# Reading the interface of a minibinder against a flavodoxin-like protein

The starting design was a helical minibinder of 66 residues, modelled against a flavodoxin-like domain-containing protein from Chloroflexi bacterium 54-19.

Target sequence: MKTLVLYESKYGNTEMIAEAICAELGGTILNVSEFKLDHLTNVNLLVVGSPIHGWQPSAETVHFLSRLENKCLKGIYVAAFDTGYKTMMAGNAAPKILKMLEKAGGTQLAPTQKFIVTQSEGPLVSGELERAKTWGNYLKDVYDHKPQLAGAK

Starting binder sequence: QFEELLDKMSDELMREIIEEMAETIGKRRPEGARRVRELKAQGRYKEAIILAVKLLKEIEAAEEAQ

The two are predicted to dock like this:
């Protein structure tokens, strides 16, 4: 399994979550601004995370997602997470991220996840880094037990 | 129902959420964003959030229809 974790983070909260997930999965972690198409070479799992901004991913995350060409993620499993306030009024971003990854040909590996910040600049709610590590292990377990994509025999 | 959830939020949190929602609304509904920000400026935070949520739901429904 080769994993790529992409994130965008203004205050470091989303970065800390992405780092915790990547520590359990292994692979490469990059900010979306550093992404190049050759980073997808031999990638089996792509994880994308963003803070929530007005019921949307961050502008930088949307920019990255909008540049994905048709089917460039074909044969790659995808997962998405976001960071935001606990209140439902703050909305989500990860479902939109996942939709755009699927539009680019990715196959959803797992349900999206939201991680909670206490204030706009943080910190994360106590225990959220442990939840991120647990989710990273969950993704690994699901990947190891998933049906194989076409042509893998 | 929203009003009960809103009773638990601080004014500062409400102002932050309102401004983030107004920014998103403004990309598709500039008049709606202006009204949301007017309510915020008047200190009518619960009303601003109710309007912003309504507008965001309308925007999302319109995007799904495309």
């Amino acid at each position: 399994m080769k994993t790529l974790v992409l994130y965008e983070s203004k205050y470091g909260n989303t970065e800390m979550i992405a780092e915790a997930i990547c520590a359990e999965l292994g692979g490469t972690i990059l900010n979306v601004s550093e992404f190049k198409l050759d980073h997808l070479t031999n990638v089996n799992l792509l994880v994308v995370g963003s803070p929530i901004h007005g019921w949307q991913p961050s502008a930088e995350t949307v920019h990255f997602l909008s540049r994905l060409e048709n089917k460039c993620l074909k044969g790659i499993y995808v997962a998405a997470f976001d960071t935001g306030y606990k209140t439902m009024m703050a909305g989500n971003a990860a479902p939109k991220i996942l939709k755009m990854l699927e539009k680019a040909g990715g196959t959803q590996l797992a349900p999206t996840q939201k991680f909670i910040v206490t204030q706009s600049e943080g910190p994360l709610v106590s225990g959220e880094l442990e939840r991120a590590k647990t989710w990273g292990n969950y993704l690994k377990d699901v990947y190891d037990h998933k049906p194989q994509l076409a042509g893998a025999k | 129902q929203f009003e009960e959830l809103l009773d638990k939020m601080s004014d500062e949190l409400m102002r932050e959420i309102i401004e983030e929602m107004a920014e998103t609304i403004g990309k598709r509904r500039p008049e709606g964003a202006r009204r949301v920000r007017e309510l915020k400026a008047q200190g009518r935070y619960k009303e601003a959030i109710i309007l912003a949520v309504k507008l965001l739901k309308e925007i999302e429904a319109a995007e799904e229809a495309q």

The binder's Phe2, Leu5 and Leu6 in helix 1, with Ile49 in helix 4, gathered around target Met89. Helix 2 ran along target loops bearing Tyr85, His53 and Gly54. Binder Met21, Val53, Leu56, Lys57 and Glu60 surrounded target Trp55.

All structures and binding changes here were computed, and none was confirmed by measurement. Every mutation was made in the binder, and each mutant was compared with the parent, the best design up to that point.

## 1. p.Ile17Tyr + p.Ile49Asp + p.Glu60Val

What these mutations did to predicted binding was weaken it severely. Ile17 had rested on target Tyr85, Ile49 on target Met89 and Glu60 on target Trp55, but the mutant could not be placed reliably. A carboxylate beside methionine was plausibly costly, although the three effects could not be separated. The starting design remained the parent.

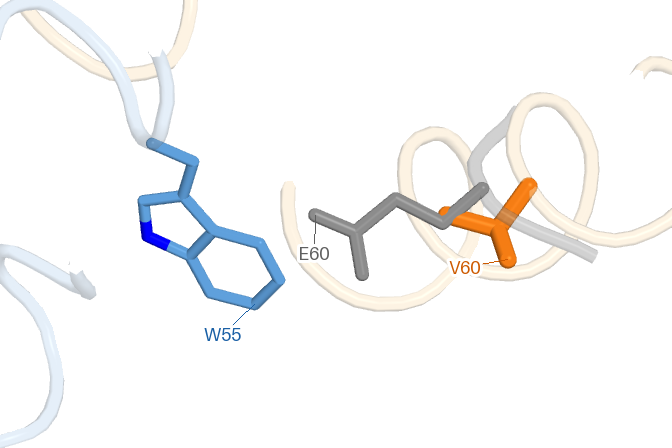
p.Glu60Val near target Trp55, laid onto the parent's pose, with the old side chain gray, the new one orange and target residues blue. Here and below, any dashes link polar atoms that lie close in one sampled model; the text goes by what most predictions agree on, which may be fewer bonds.

## 2. p.Leu5Glu

For predicted binding, p.Leu5Glu was beneficial. In helix 1, Leu5 had simply leaned on target Met89. Glutamate kept that contact, reached target Met88, and hydrogen-bonded to target Thr87 and the Met88 backbone. It probably suited this spot because its carbon stem could pack while its tip accepted hydrogen bonds. This mutant became the parent.

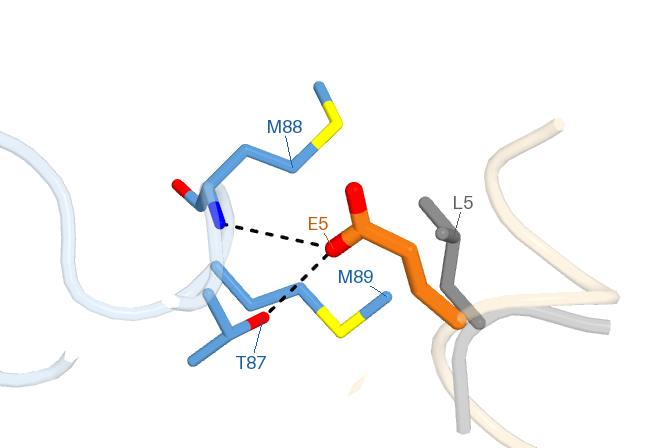
p.Leu5Glu beside target Thr87, Met88 and Met89.

## 3. p.Glu20Ala

With p.Glu20Ala in place, the binder appeared to match the parent in modelled binding. Both side chains touched target His53 from helix 2, suggesting that a methyl group was enough and the carboxylate added little. The parent was retained.

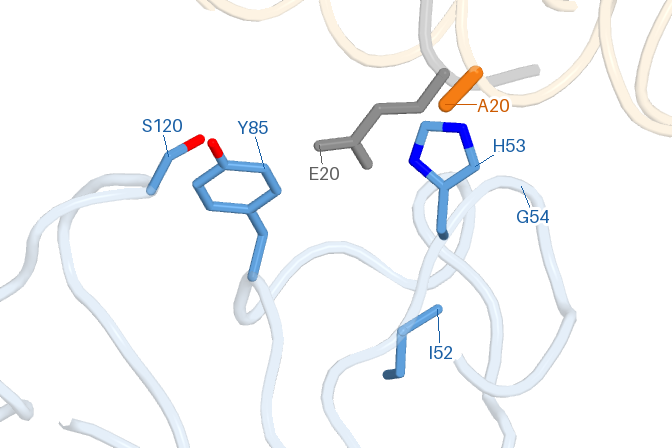
p.Glu20Ala among target His53, Gly54 and Tyr85.

## 4. p.Leu13Met + p.Glu20Asp + p.Val53Leu

These three mutations brought predicted binding down relative to the parent. Met13 still met target Tyr85, Asp20 still met target His53, and Leu53 in helix 4 added target Met89 to the existing Trp55 contact. With every partner preserved, the contacts did not explain the decline. The set was dropped.

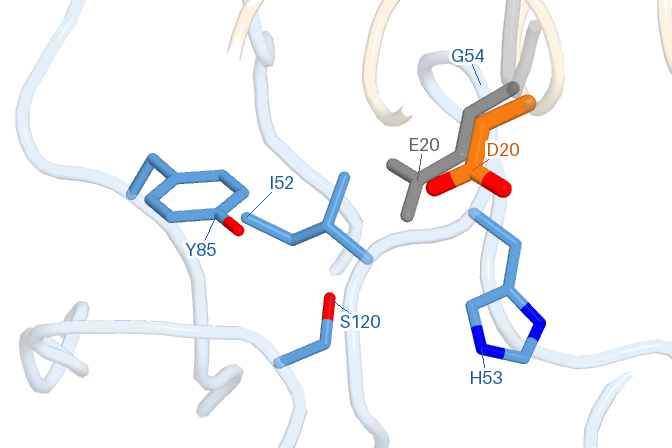
p.Glu20Asp among target His53, Gly54 and Tyr85.

## 5. p.Glu12Leu

What p.Glu12Leu did to computed binding was leave it about as it was. Neither residue made lasting contact with the target from this helix 2 position, so the added hydrophobic surface apparently had nothing to settle against. Glu12 stayed.

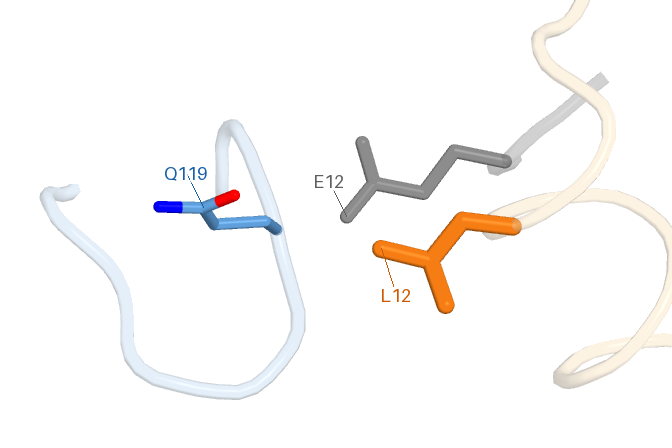
p.Glu12Leu near target Gln119.

## 6. p.Leu56Val

For binding to the target, p.Leu56Val was predicted to be harmful. Valine still touched target Trp55 from helix 4, but binder Glu60 lost its contact with that ring. The shorter side chain probably enclosed the tryptophan less snugly, and Leu56 was kept.

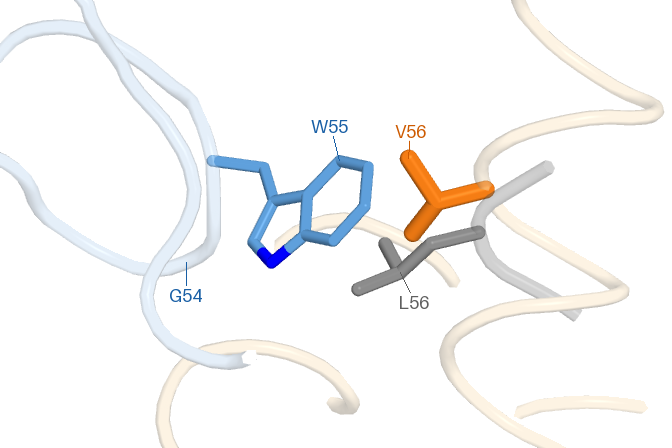
p.Leu56Val beside target Gly54 and Trp55.

## 7. p.Glu12Asp + p.Ile17His + p.Glu60Met

With these mutations in place, the binder was expected to underperform the parent. Asp12 remained out of steady contact, and His17 still lay against target Tyr85. Met60 kept target Trp55 but could not form the salt bridge that the parent's Glu60 made with target Lys96.

Elsewhere, binder Glu5 let go of target Met88, and binder Glu16 lost its hydrogen bond to target Tyr85. These losses may have mattered, but no single mutation could be blamed. None was carried forward.

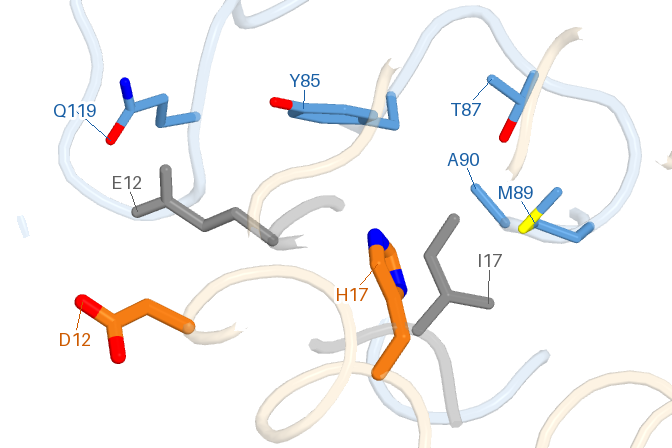
p.Ile17His and p.Glu12Asp with target Tyr85, Ala90 and Gln119.

## 8. p.Glu20Tyr

p.Glu20Tyr lowered predicted binding compared with the parent. Tyrosine touched target His53, as glutamate had, and found no further partner. The contacts gave no clear cause, though a rigid ring may have fitted poorly where alanine had sufficed. The parent was unchanged.

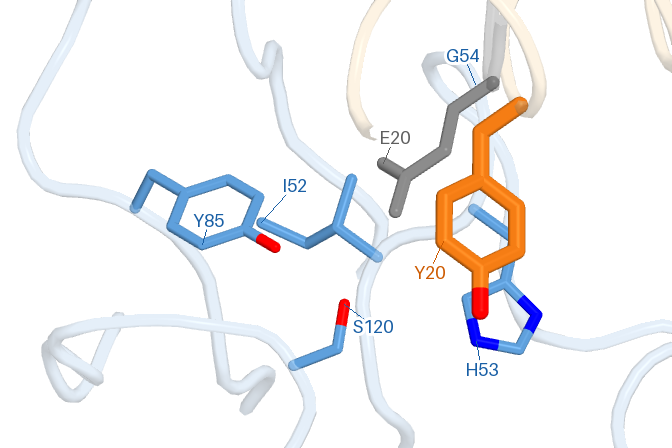
p.Glu20Tyr among target His53, Gly54 and Tyr85.

## 9. p.Leu6Gly

The predicted effect of p.Leu6Gly was to weaken binding drastically. Leu6 had pressed on target Met89, and no dependable bound arrangement emerged without it. Glycine removes the whole side chain and favors helices poorly, so both the packing and helix 1 itself may have suffered. Leu6 stayed.

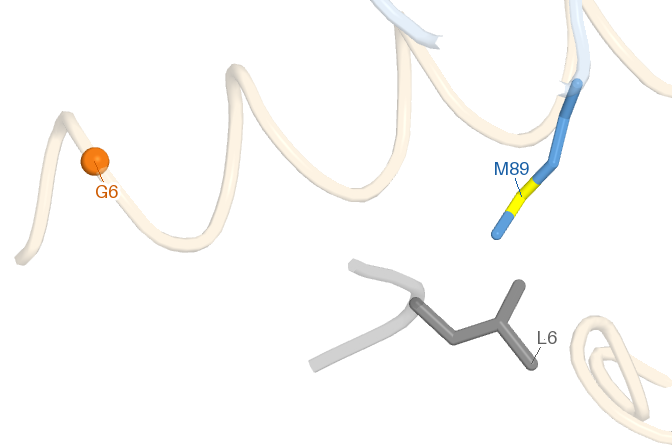
p.Leu6Gly near target Met89, laid onto the parent's pose.

## 10. p.Thr24Leu

For modelled binding, p.Thr24Leu was very harmful. In helix 2, Thr24 had hydrogen-bonded to the backbone of target Gly54 and nestled against target Gln56. The mutant's placement was too uncertain to read, but leucine is larger and lacks a hydroxyl, so it probably could not serve as that close polar anchor. It was discarded.

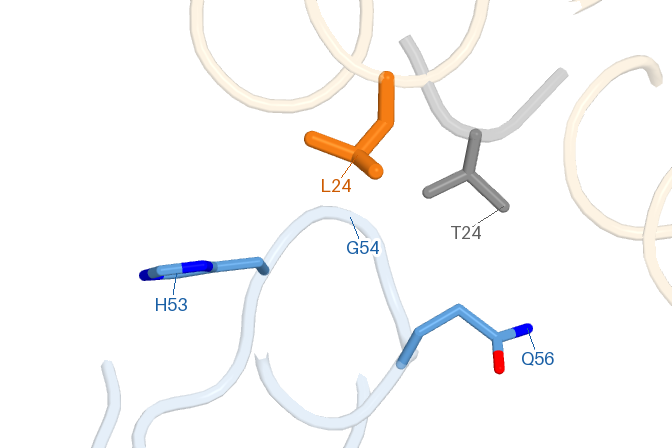
p.Thr24Leu beside target His53, Gly54 and Gln56.

## 11. p.Ile17Tyr

With p.Ile17Tyr alone, the binder appeared to fall short of the parent in predicted binding. Tyrosine kept isoleucine's contact with target Tyr85, hydrogen-bonded to that residue's backbone, and reached target Met89 and Ala90. However, binder Glu5 lost target Met88 and binder Glu16 lost its bond to Tyr85, just as in the His17 mutant. A ring here may have gained local contacts by displacing its neighbors. Ile17 was retained.

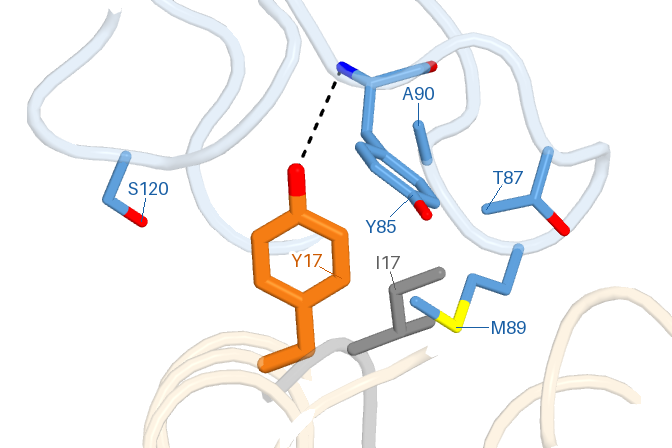
p.Ile17Tyr among target Tyr85, Met89 and Ala90.

## 12. p.Glu5Trp + p.Glu20Val + p.Glu60Leu

This trio sent predicted binding far below the parent's, and no trustworthy complex was obtained. Hydrophobic residues had replaced the glutamates that hydrogen-bonded to target Thr87 and Met88, touched target His53, and paired with target Lys96. Losing several polar links at once was a plausible cause, with each share unknown. The parent stood.

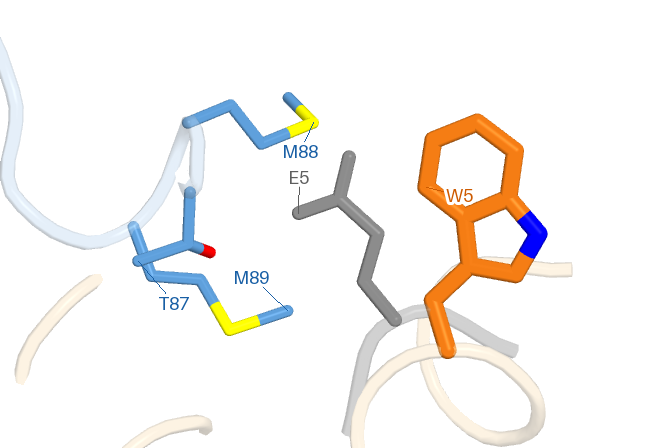
p.Glu5Trp near target Thr87, Met88 and Met89, laid onto the parent's pose.

## 13. p.Phe2Tyr + p.Glu12Lys + p.Glu20Ala

What this combination did to predicted binding was strengthen it. Tyr2 kept the contact with target Met89, and Ala20 the one with target His53. Lys12 formed a salt bridge with target Glu121 from a previously idle position. Binder Val53 also gained target Met89, while binder Glu5 lost Met88 and binder Glu16 came close to the like-charged Glu121.

The salt bridge was an attractive explanation, since p.Glu20Ala alone had been neutral, but p.Glu12Lys was never tested by itself. All three mutations entered the new parent.

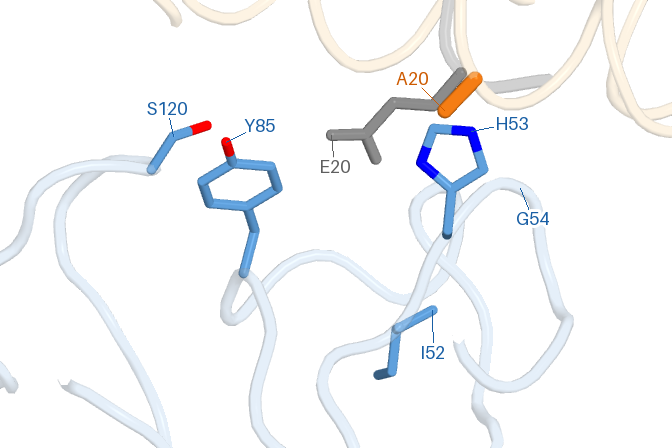
p.Glu20Ala among target His53, Tyr85 and Ser120.

## 14. p.Lys57Arg

For computed binding, p.Lys57Arg was inconsequential. Both residues lay against target Trp55 from helix 4. Each offers a long, flexible stem and a positive tip, which probably suited the aromatic ring equally well. Lys57 remained.

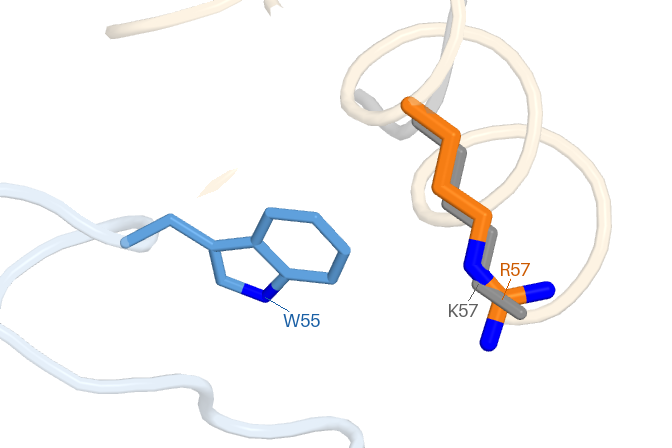
p.Lys57Arg beside target Trp55.

## 15. p.Ile17Leu

With p.Ile17Leu in place, the binder was predicted to outbind the parent. Leucine kept target Tyr85 and added target Ala90, while binder Met9, in the loop after helix 1, regained a contact with target Thr87. Branching one carbon farther from the backbone apparently extended its reach without the disruption seen with rings. This mutant became the parent.

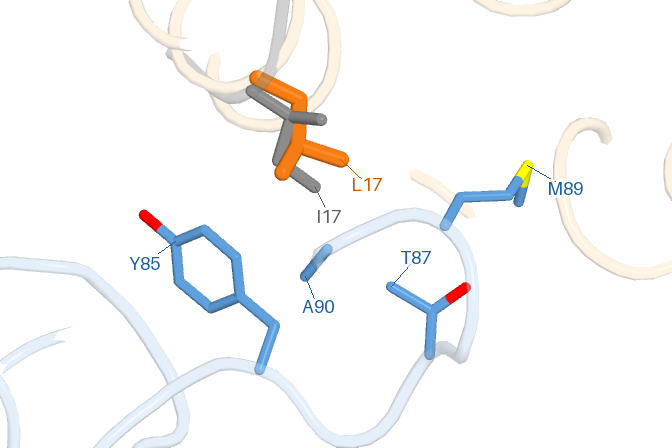
p.Ile17Leu among target Tyr85, Thr87 and Ala90.

## 16. p.Ala20Leu

p.Ala20Leu drove modelled binding sharply down from the parent's level. Leucine added target Tyr85 to alanine's His53 contact, and its backbone hydrogen-bonded to that of target Gly54. Binder Glu16 and Thr24 gained bonds to the backbones of target Ser120 and His53, respectively, while binder Met9 lost target Thr87.

These mostly added contacts did not account for the fall. Branched bulk may have pushed helix 2 into a less favorable position. Ala20 was kept.

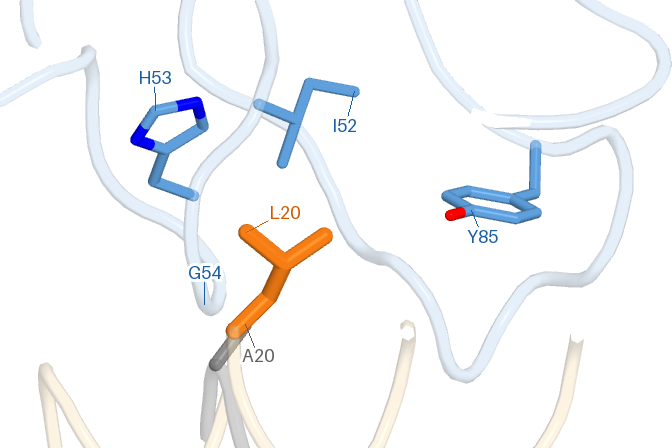
p.Ala20Leu among target His53, Gly54 and Tyr85.

## 17. p.Leu56Ala

The computed effect of p.Leu56Ala was to weaken binding greatly. Alanine still touched target Trp55, and binder Ile25 now met the ring too. Yet binder Glu5, Met9 and Thr24 lost their packing against target Met89, Thr87 and Gln56, respectively. Together with the valine result, this suggested that leucine's volume helped seat the whole interface. Leu56 stayed.

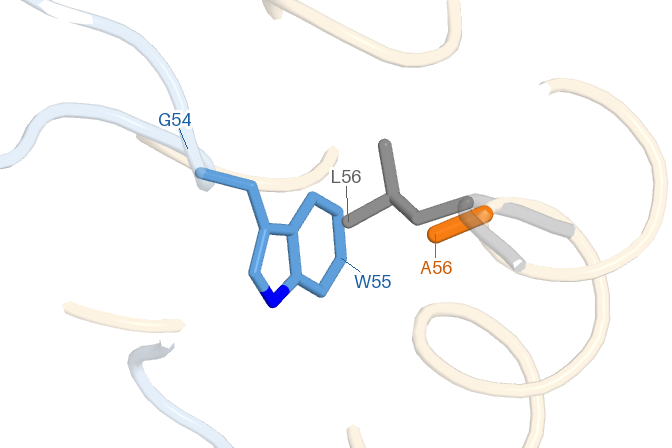
p.Leu56Ala beside target Gly54 and Trp55.

## 18. p.Leu17Ile + p.Ala20Thr + p.Lys57Phe

For predicted binding, these mutations were highly damaging. Ile17 kept target Tyr85 but gave up Ala90, Thr20 still met target His53, and Phe57 only grazed target Trp55, where lysine had packed. Returning to isoleucine undid an earlier gain, though the other two contributions could not be separated. The set was not adopted.

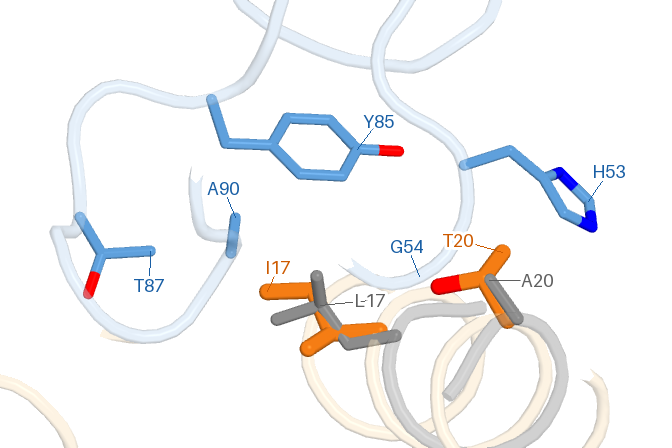
p.Leu17Ile and p.Ala20Thr with target His53, Tyr85 and Ala90.

## The resulting design and what the target favors

The best design overall was mutant 15, carrying p.Phe2Tyr + p.Leu5Glu + p.Glu12Lys + p.Ile17Leu + p.Glu20Ala. Its interface was modelled with confidence, and its predicted binding was far better than the starting design's.

Final binder sequence: QYEEELDKMSDKLMRELIEAMAETIGKRRPEGARRVRELKAQGRYKEAIILAVKLLKEIEAAEEAQ

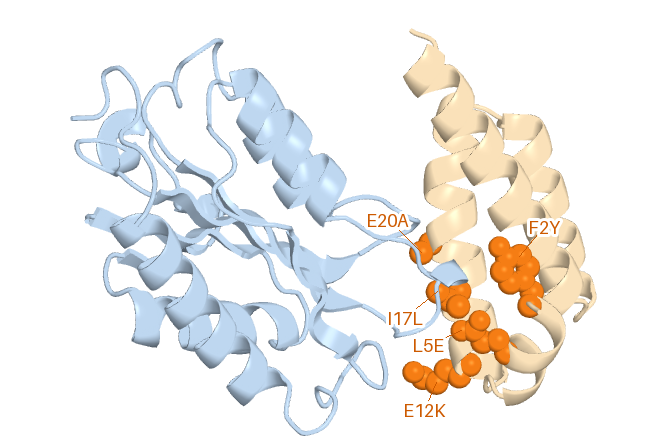
The whole final complex, with the target pale blue, the binder pale orange and side chains that differ from the start as orange spheres.

The predictions favored hydrophobic packing at three sites: binder Leu6 against target Met89, binder Leu17 against target Tyr85 and Ala90, and binder Leu56 against target Trp55. Lysine or arginine served equally at binder position 57.

Around these sites, they favored well-placed polar groups, with binder Glu5 at target Thr87 and binder Thr24 at the target Gly54 backbone. Binder Lys12 and Glu60, paired with target Glu121 and Lys96, also belonged to the best design, although neither was tested alone. At binder position 20, alanine or glutamate suited target His53.

The predictions disfavored shrinking binder positions 6 or 56, placing rings at 17, putting leucine or tyrosine at 20, and replacing Thr24 with leucine. Extra contacts were no guarantee of better predicted binding, particularly when established ones were lost elsewhere.